The starting design was a helical minibinder of 77 residues, directed at a DUF6678 family protein from Paludisphaera, or possibly one domain of that protein.

Target sequence: MRAQERELEAWRRYVARENLVSAMNATKWREATEAMRGLAGGPPGFRIKDLQGLEPGPATVDREWIYHPRPWETIEWLDIGPDLRRDEIIATLKKVGAPISLEGGRVRIWGWLRPGVAPAFL

Starting binder sequence: MLIEELRKYRDSPAYRLLIRILRRKDYDVDDREYIAKVFFYVRRMVRLGMPEEYRNYIKRRFGFTDEDIDELVRAFR

Structure prediction before any mutation:
């Protein structure tokens, strides 16, 4: 079995073992990404918590809204901002149907939900 | 689209290093779409200064050692 296949199998087992619930899909991630890339004034800053990763540091900021290896399946959540366009970002993501909440001045897109996690969805 | 962008880097030391590391980790390096995703992900993380959370992710996900990552940081600059 090649390493790519072993990775996918390990990820599937992890998702099942931890009883994770998917909040996004490939289509919604593509649409959210395209929408953020298309914002007037340019893409906002964001940071990602990967499903099996550590929380991003406070200084971590990325503006390249491009694909991650297995991009949809690996993102637990993505935080946008702080950004002065927050209301526009929220409205845009709601049109996509993305599950979002406000987290400490950032707009969070939820990719996966762990047991006991109940975000205040907007 | 990523595959087209990857062509620009196929003769670069960074690409060659990544391929060498991935072969050692038993990746199918002929899976061009997957390789392109990994290449541009690593490039992006190097540009961000290889934050600790992403270093840990790369180690766990791809089996890279810290030595592998340090070489990639130097090669991708």
């Amino acid at each position: 079995m090649r390493a790519q296949e072993r990775e996918l199998e390990a990820w599937r087992r992890y998702v099942a073992r931890e009883n994770l619930v998917s909040a996004m899909n490939a289509t919604k991630w593509r649409e959210a990404t395209e929408a953020m890339r298309g914002l007037a004034g340019g893409p906002p800053g964001f940071r990602i918590k990967d499903l099996q990763g550590l929380e991003p540091g406070p200084a971590t900021v990325d503006r390249e809204w491009i694909y991650h290896p297995r991009p949809w399946e690996t993102i637990e959540w993505l935080d946008i901002g702080p950004d002065l366009r927050r209301d526009e970002i929220i409205a845009t993501l709601k049109k996509v149907g993305a599950p979002i909440s406000l987290e400490g001045g950032r707009v969070r897109i939820w990719g996966w939900l762990r047991p006991g996690v109940a975000p205040a969805f907007l | 689209m990523l595959i087209e962008e990857l062509r620009k880097y196929r003769d670069s030391p960074a690409y060659r290093l990544l391929i060498r590391i991935l072969r050692r980790k038993d990746y199918d390096v002929d899976d061009r779409e997957y390789i392109a995703k990994v290449f541009f992900y690593v490039r992006r993380m190097v540009r961000l200064g290889m934050p600790e959370e992403y270093r840990n992710y790369i180690k766990r996900r791809f089996g890279f050692t810290d030595e592998d990552i340090d070489e990639l940081v130097r090669a991708f600059r």

All structures and changes in binding described here were computed, and none was measured in the lab.

The binder met the target with a loop and two helices. In the loop, Asp26 formed a salt bridge with target Arg6 and a backbone hydrogen bond with Ala3, while binder Tyr27 and Asp28 lay against the same N-terminal stretch. Helix 3 ran from target Gln4 along a target loop containing Asp62, Glu64 and Pro69. Helix 4 touched target Thr60 and Pro69, and its Arg61 paired with target Glu7. This design was the first incumbent, meaning the best design so far, from which each mutant was made and against which it was judged.

The first mutant changed binder Tyr34 to His, Lys37 to Val and Tyr54 to Val, and predicted affinity decreased. Tyr34 had rested on target Gln4 and hydrogen-bonded to Glu7, while Lys37 and Tyr54 had covered target Pro69 and Thr60, respectively. The shorter replacements may have fallen short of those partners, but the mutant could not be placed reliably on the target, so its contacts were unknown.

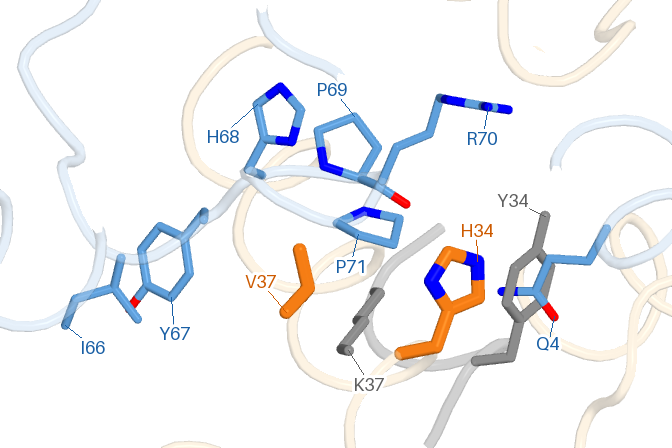
Lys37 to Val and Tyr34 to His near target Gln4 and Pro69, with old side chains in gray, new ones in orange and target residues in blue. In every panel, a dashed line is a polar contact in that particular model; the text counts only contacts that most of the models share.

Combining Lys37 to Leu, Glu53 to Phe and Arg61 to Lys was predicted to impair binding. Glu53 had made a hydrogen bond to target Thr60, which a phenylalanine side chain cannot do, and the other two positions had met target Pro69 and Glu7. With no dependable model of the new complex, the loss could not be assigned to any one substitution.

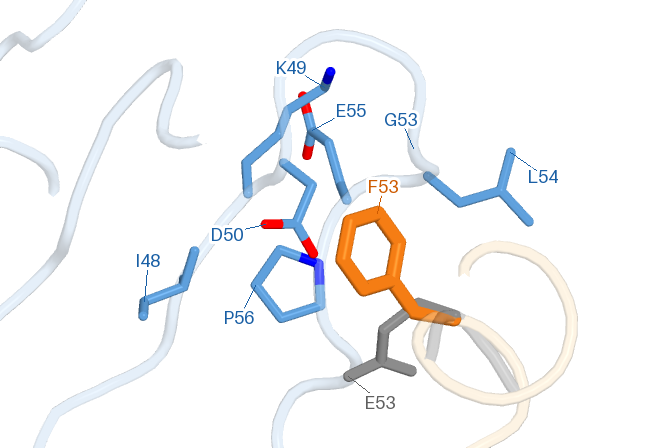
Glu53 to Phe, overlaid on the incumbent's pose, near target Ile48, Leu54 and Pro56.

A mutant carrying Asp26 to Ala, Met45 to Asn and Pro51 to Glu was computed to be unfavorable. Met45 had only grazed target Asp62, and Pro51 had no consistent partner. Removing the carboxylate that paired with target Arg6 was therefore a plausible cause, although the new pose was uncertain and replacing a loop proline could also have altered the binder's shape.

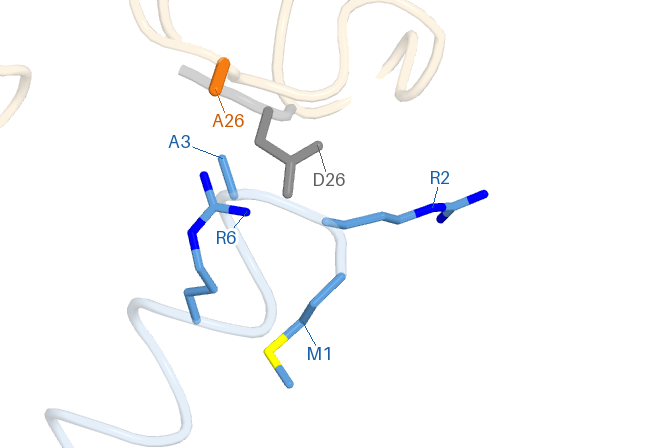
Asp26 to Ala beside target Arg2, Ala3 and Arg6.

Changing Arg60 to Phe and Arg61 to Lys left predicted affinity about the same. Arg60 had made only glancing contact with target Gly53, and lysine preserved the positive charge that had faced target Glu7 and Arg70, so perhaps little was gained or lost. No trustworthy pose emerged to confirm this, and the starting design remained the incumbent.

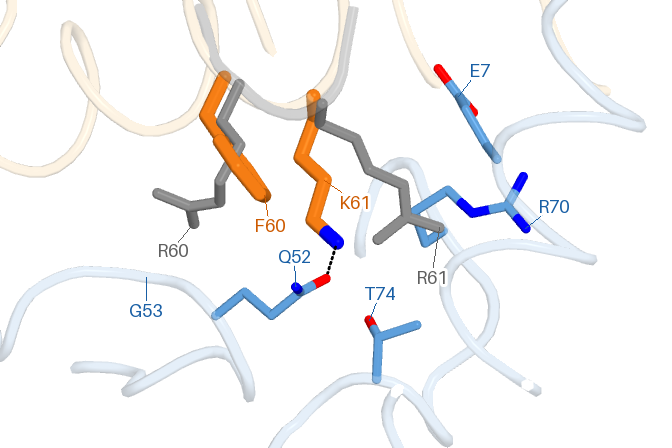
Arg60 to Phe and Arg61 to Lys near target Glu7, Gly53 and Arg70.

The pairing of Val38 to Thr with Pro51 to Phe was predicted to be harmful. The contacts offered little explanation: Val38 had merely brushed target Pro69, Pro51 had no lasting contact, and the mutant's placement was unresolved.

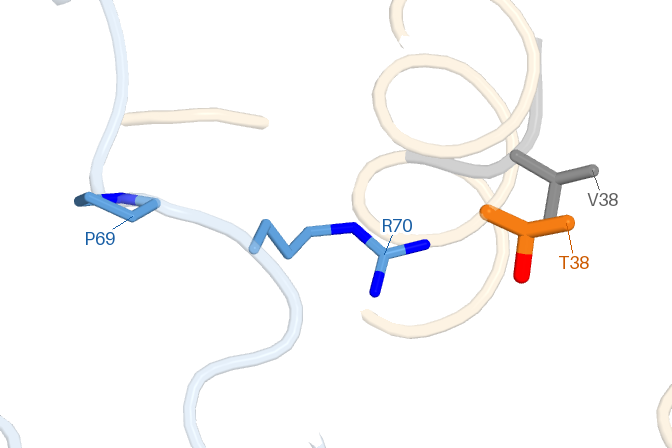
Val38 to Thr near target Pro69 and Arg70.

With Val38 to Ala, Met45 to Lys and Arg61 to Met, predicted affinity increased. Where Met45 had scarcely reached the target, Lys45 formed salt bridges with its Asp62 and Glu64. Arg61 had paired with target Glu7 but also sat near the like charge of target Arg70, whereas neutral Met61 packed against Pro69 and Arg70. Ala38 made no steady contact.

The pose shifted as well. Binder Tyr41 gained a hydrogen bond to target Asp62 and packing against Glu64, and binder Lys37 reached target Tyr67. In exchange, Tyr27 and Tyr34 let go of target Glu7, and Arg44 lost its salt bridge to target Asp62. Better charge matching probably contributed, with a positive group added beside an acidic patch and another removed from beside an arginine, though no substitution was tested alone. All three were carried forward in the new incumbent.

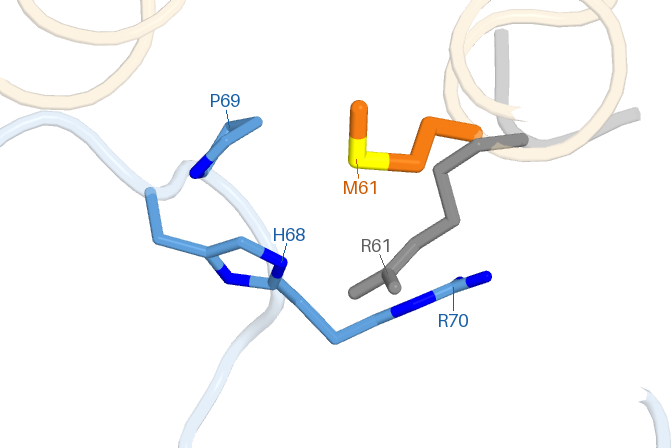
Arg61 to Met beside target His68, Pro69 and Arg70, with the old binder overlaid on the new pose.

The next mutant introduced Asp26 to Tyr, Tyr27 to Phe and Tyr54 to Pro, and predicted affinity decreased sharply. In the incumbent, Asp26 bridged to both Arg2 and Arg6 of the target, and Tyr54 packed against target Thr60 and Asp62. No credible pose was found, but losing the acid and putting a proline into helix 4 were both likely costs, since proline lacks the backbone NH used in helical hydrogen bonds.

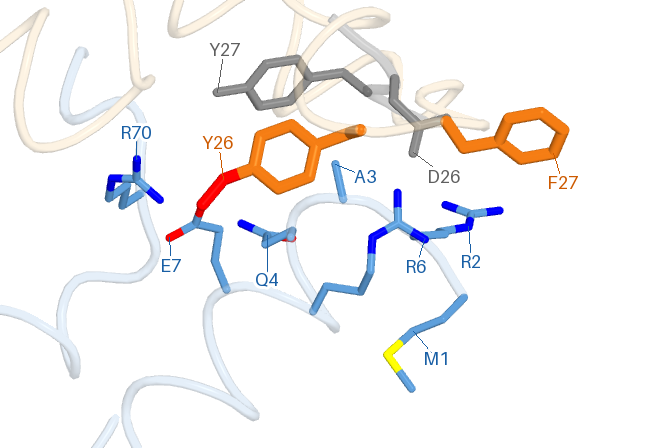
Asp26 to Tyr and Tyr27 to Phe near target Arg2, Ala3, Gln4 and Arg6.

Together, Asp26 to Gly, Tyr27 to Phe, Phe40 to Tyr and Lys45 to Arg were predicted to impair binding. Glycine removed the charge facing the two target arginines and may have loosened the loop. The substitutions at 40 and 45 also altered side chains that had met target Tyr67 and the Asp62 and Glu64 pair. The modelled complex was too uncertain to separate these effects.

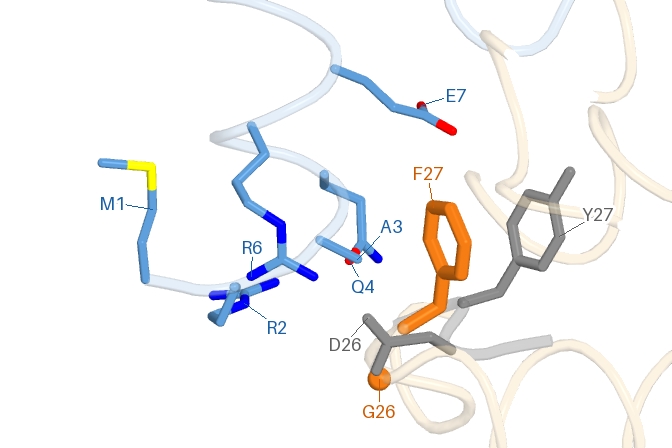
Asp26 to Gly and Tyr27 to Phe alongside target Arg2, Ala3, Gln4 and Arg6.

Substituting Tyr34 to Phe, Tyr54 to Ala and Arg60 to Lys was computed to be unfavorable. Tyr34 had lain on target Gln4, and Arg60 had by then acquired a salt bridge to target Asp50 and contact with Leu54. The most drastic change was at 54, where alanine removed the ring covering target Thr60 and Asp62. Lost packing there was a reasonable inference, although the mutant had no well-defined pose.

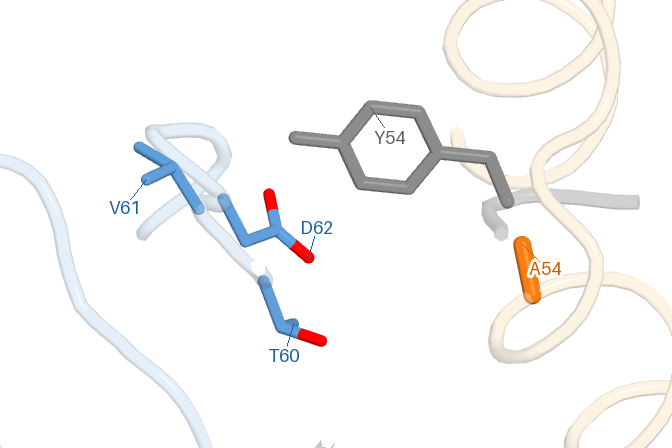
Tyr54 to Ala beside target Thr60, Val61 and Asp62.

A mutant with Ile21 to Leu, Tyr27 to Phe and Tyr54 to Phe was predicted to improve binding. Phe54 gave up the tyrosine's hydrogen bonds to the backbone of target Val61 and Asp62, yet packed against both residues and Thr60. Phe27 kept the contacts with target Ala3 and Gln4, Leu21 stayed off the interface, and binder Glu53 gained contact with target Pro56. At 27 and 54 the rings apparently mattered more than the hydroxyls, which also made Phe27 a less likely cause of the earlier losses. This mutant became the incumbent.

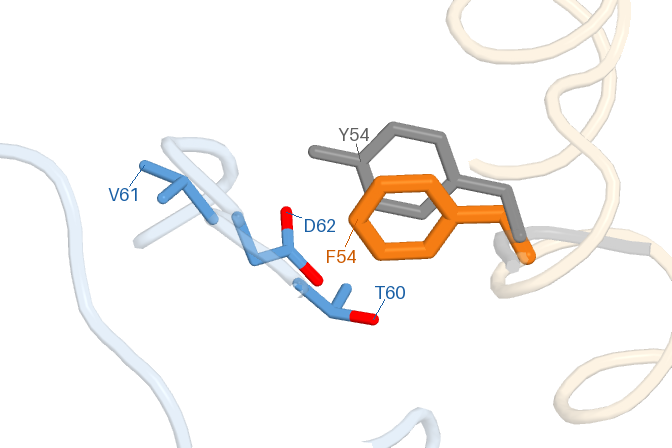
Tyr54 to Phe beside target Thr60, Val61 and Asp62.

Changing Ala38 to Leu and Lys45 to Pro was predicted to be very harmful. Proline could not keep the lysine's salt bridge to target Asp62 and probably distorted helix 3, while leucine added bulk where alanine had just skimmed target Pro69. The mutant could not be positioned with confidence, so any crowding remained a guess.

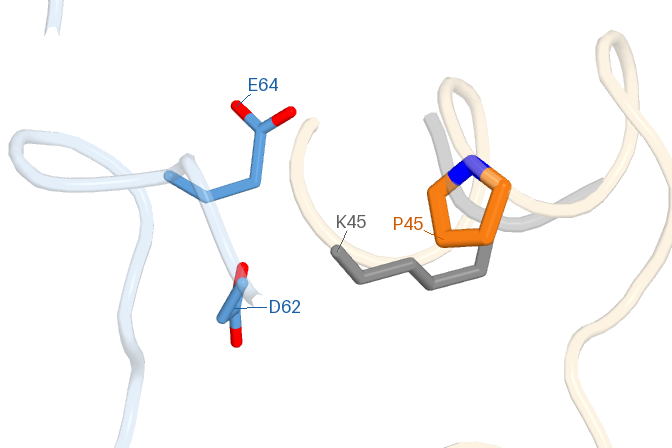
Lys45 to Pro, overlaid on the incumbent's pose, near target Asp62 and Glu64.

Asp26 to Val, Lys37 to Arg and Lys45 to Ala together brought a large decrease in predicted affinity. The incumbent's salt bridges from Asp26 to target Arg6 and from Lys45 to target Asp62 both relied on charges that this mutant lacked. Arginine may also have fitted differently where Lys37 had lain across target Tyr67 and Pro69. No reliable pose was obtained, but losing charge pairs at two separate patches was a likely explanation.

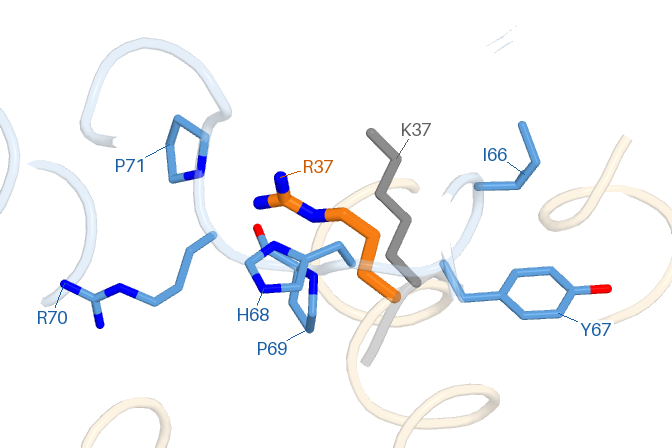
Lys37 to Arg, overlaid on the incumbent's pose, near target Tyr67 and Pro69.

The combination of Phe27 to Leu, Glu53 to Gln and Tyr57 to Val was computed to be strongly unfavorable. Tyr57 had nestled among target Ile48, Pro56 and His68 and hydrogen-bonded to the histidine, a span that valine could hardly cover. Leu27 removed the ring on target Ala3 and Gln4, whereas Gln53 roughly preserved the shape that had met Pro56 and Thr60. The lost aromatics were the likelier cause, though the new contacts could not be established.

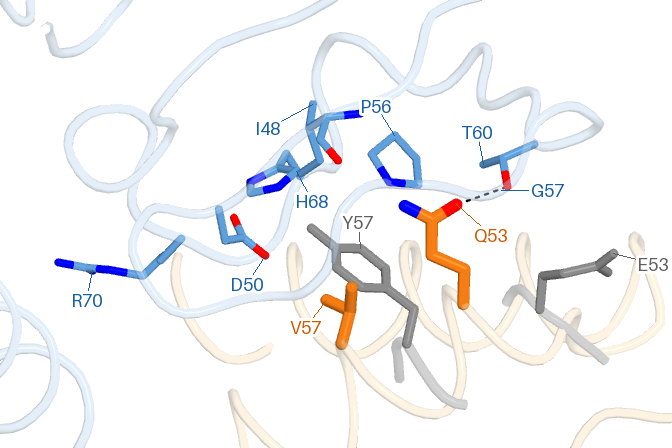
Glu53 to Gln and Tyr57 to Val near target Ile48, Pro56, Thr60 and His68.

Leu2 to Ile combined with Tyr34 to Trp was predicted to be helpful. Tyr34 had leaned on target Gln4, whereas Trp34 hydrogen-bonded to the backbone of target Pro69. Tryptophan's ring NH is a donor well suited to an exposed carbonyl, which may explain the gain, although the two substitutions were not separated. Ile2 kept contact with target Tyr67 but not Ile66. The mutant became the incumbent even though binder Arg44 lost its hold on target Glu64, and Phe54 no longer touched target Val61.

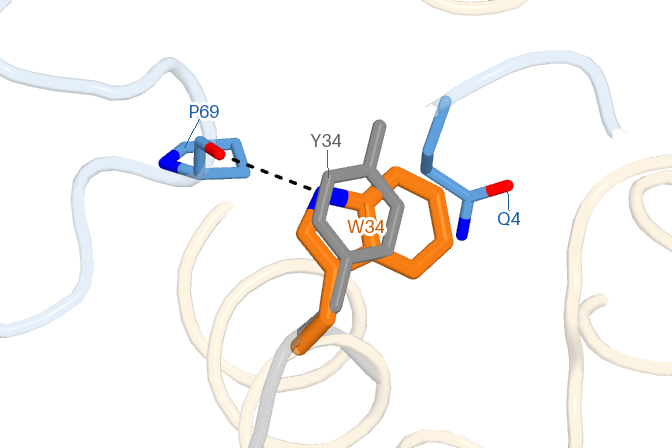
Tyr34 to Trp near target Gln4 and Pro69.

When Ile19 to Val, Val42 to Ile, Leu48 to Arg and Glu53 to Gln were introduced together, predicted affinity increased. Positions 19, 42 and 48 had no persistent target contact before or after. Gln53 stayed on target Thr60 but lacked the glutamate's hydrogen bond to the backbone of Gly57. The visible gain was at unchanged binder Arg44, which recovered its salt bridge and packing with target Glu64 and also met Tyr67. The benefit may thus have been indirect, through helix packing or a more positive charge near the acidic target loop. All four substitutions passed into the incumbent.

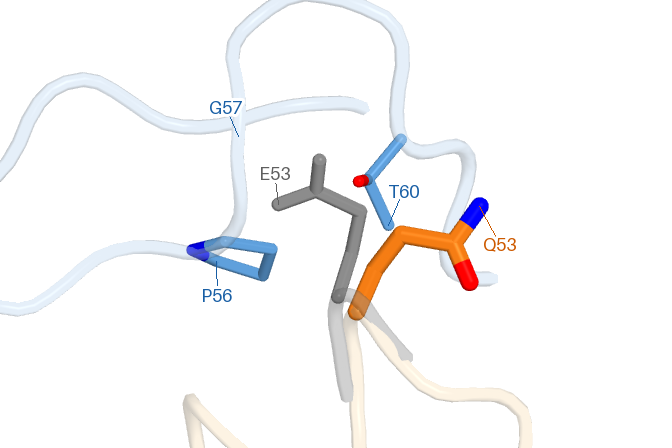
Glu53 to Gln near target Pro56, Gly57 and Thr60.

A mutant bearing Ser12 to Thr and Val73 to Ala was predicted to impair binding. Neither position engaged the target in either design, so direct contacts did not explain the result. Binder Tyr57 lost its packing against target His68 while Phe54 picked up target Pro56, suggesting a small rearrangement passed through the fold.

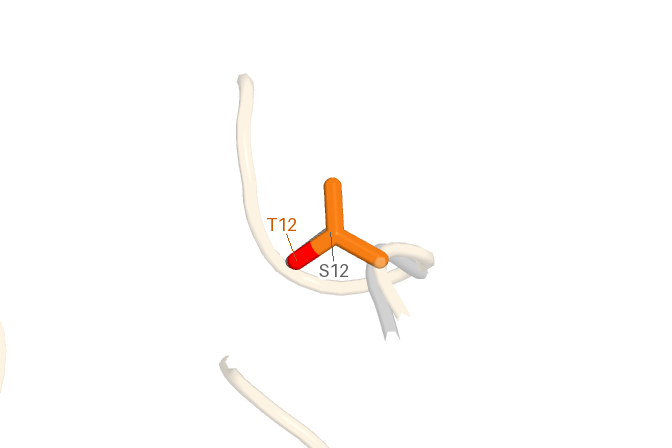
Ser12 to Thr, with no target residue near enough to be shown.

Changing Phe27 to Trp, Phe54 to Leu and Phe62 to Val was computed to be highly unfavorable. Phe27 had covered target Ala3 and Gln4, Phe54 had covered Thr60 and Asp62, and Phe62 had rested on target Pro69. Tryptophan may have been too large for the first site, and leucine and valine too small for the others, but there was no convincing pose in which to check.

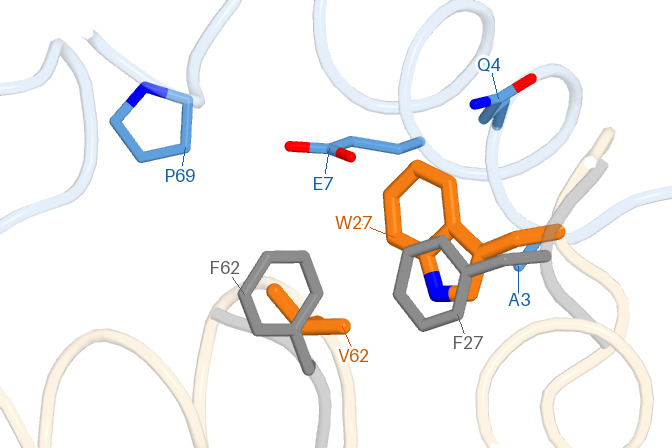
Phe27 to Trp and Phe62 to Val near target Ala3, Gln4, Glu7 and Pro69.

The best design overall was therefore the incumbent completed by Ile19 to Val, Val42 to Ile, Leu48 to Arg and Glu53 to Gln. It also carried Ile2, Leu21, Phe27, Trp34, Ala38, Lys45, Phe54 and Met61 from earlier mutants. Its predicted binding was far better than that of the starting design, and its interface was modelled with confidence.

Final binder sequence: MIIEELRKYRDSPAYRLLVRLLRRKDFDVDDREWIAKAFFYIRRKVRRGMPEQFRNYIKRMFGFTDEDIDELVRAFR

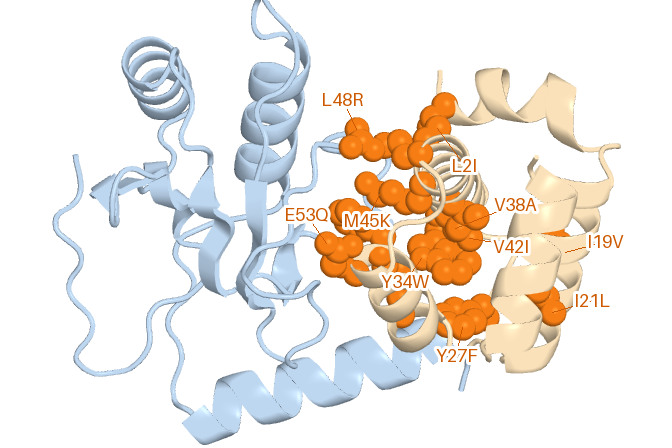
The whole final complex, with the target in pale blue, the binder in pale orange and side chains that differ from the start as orange spheres.

Because every mutant held several substitutions, the preferences of single positions remained inferences. The predictions favored complementary charges at two patches: an acid at binder position 26 facing target Arg2 and Arg6, and basic side chains at 44 and 45 facing target Glu64 and Asp62. Beside target Pro69 and Arg70, they favored a neutral, flexible methionine at 61.

Much of the remaining interface was aromatic. Binder Phe27 lay on the target's N-terminal helix, Trp34 offered a hydrogen bond to the backbone of target Pro69, and Phe54 covered target Thr60 and Asp62. Binder Phe40, Tyr41 and Phe62, together with the long side chain of Lys37, lined the target stretch from Tyr67 to Pro69, and binder Tyr57 reached target Pro56 and His68. Hydroxyls appeared dispensable at 27 and 54, whereas the tyrosines at 41 and 57 made hydrogen bonds. The predictions argued against removing the charges at 26 and 45, trading interface rings for smaller aliphatic side chains, putting proline into the contacting helices, and assuming that substitutions away from the interface are harmless.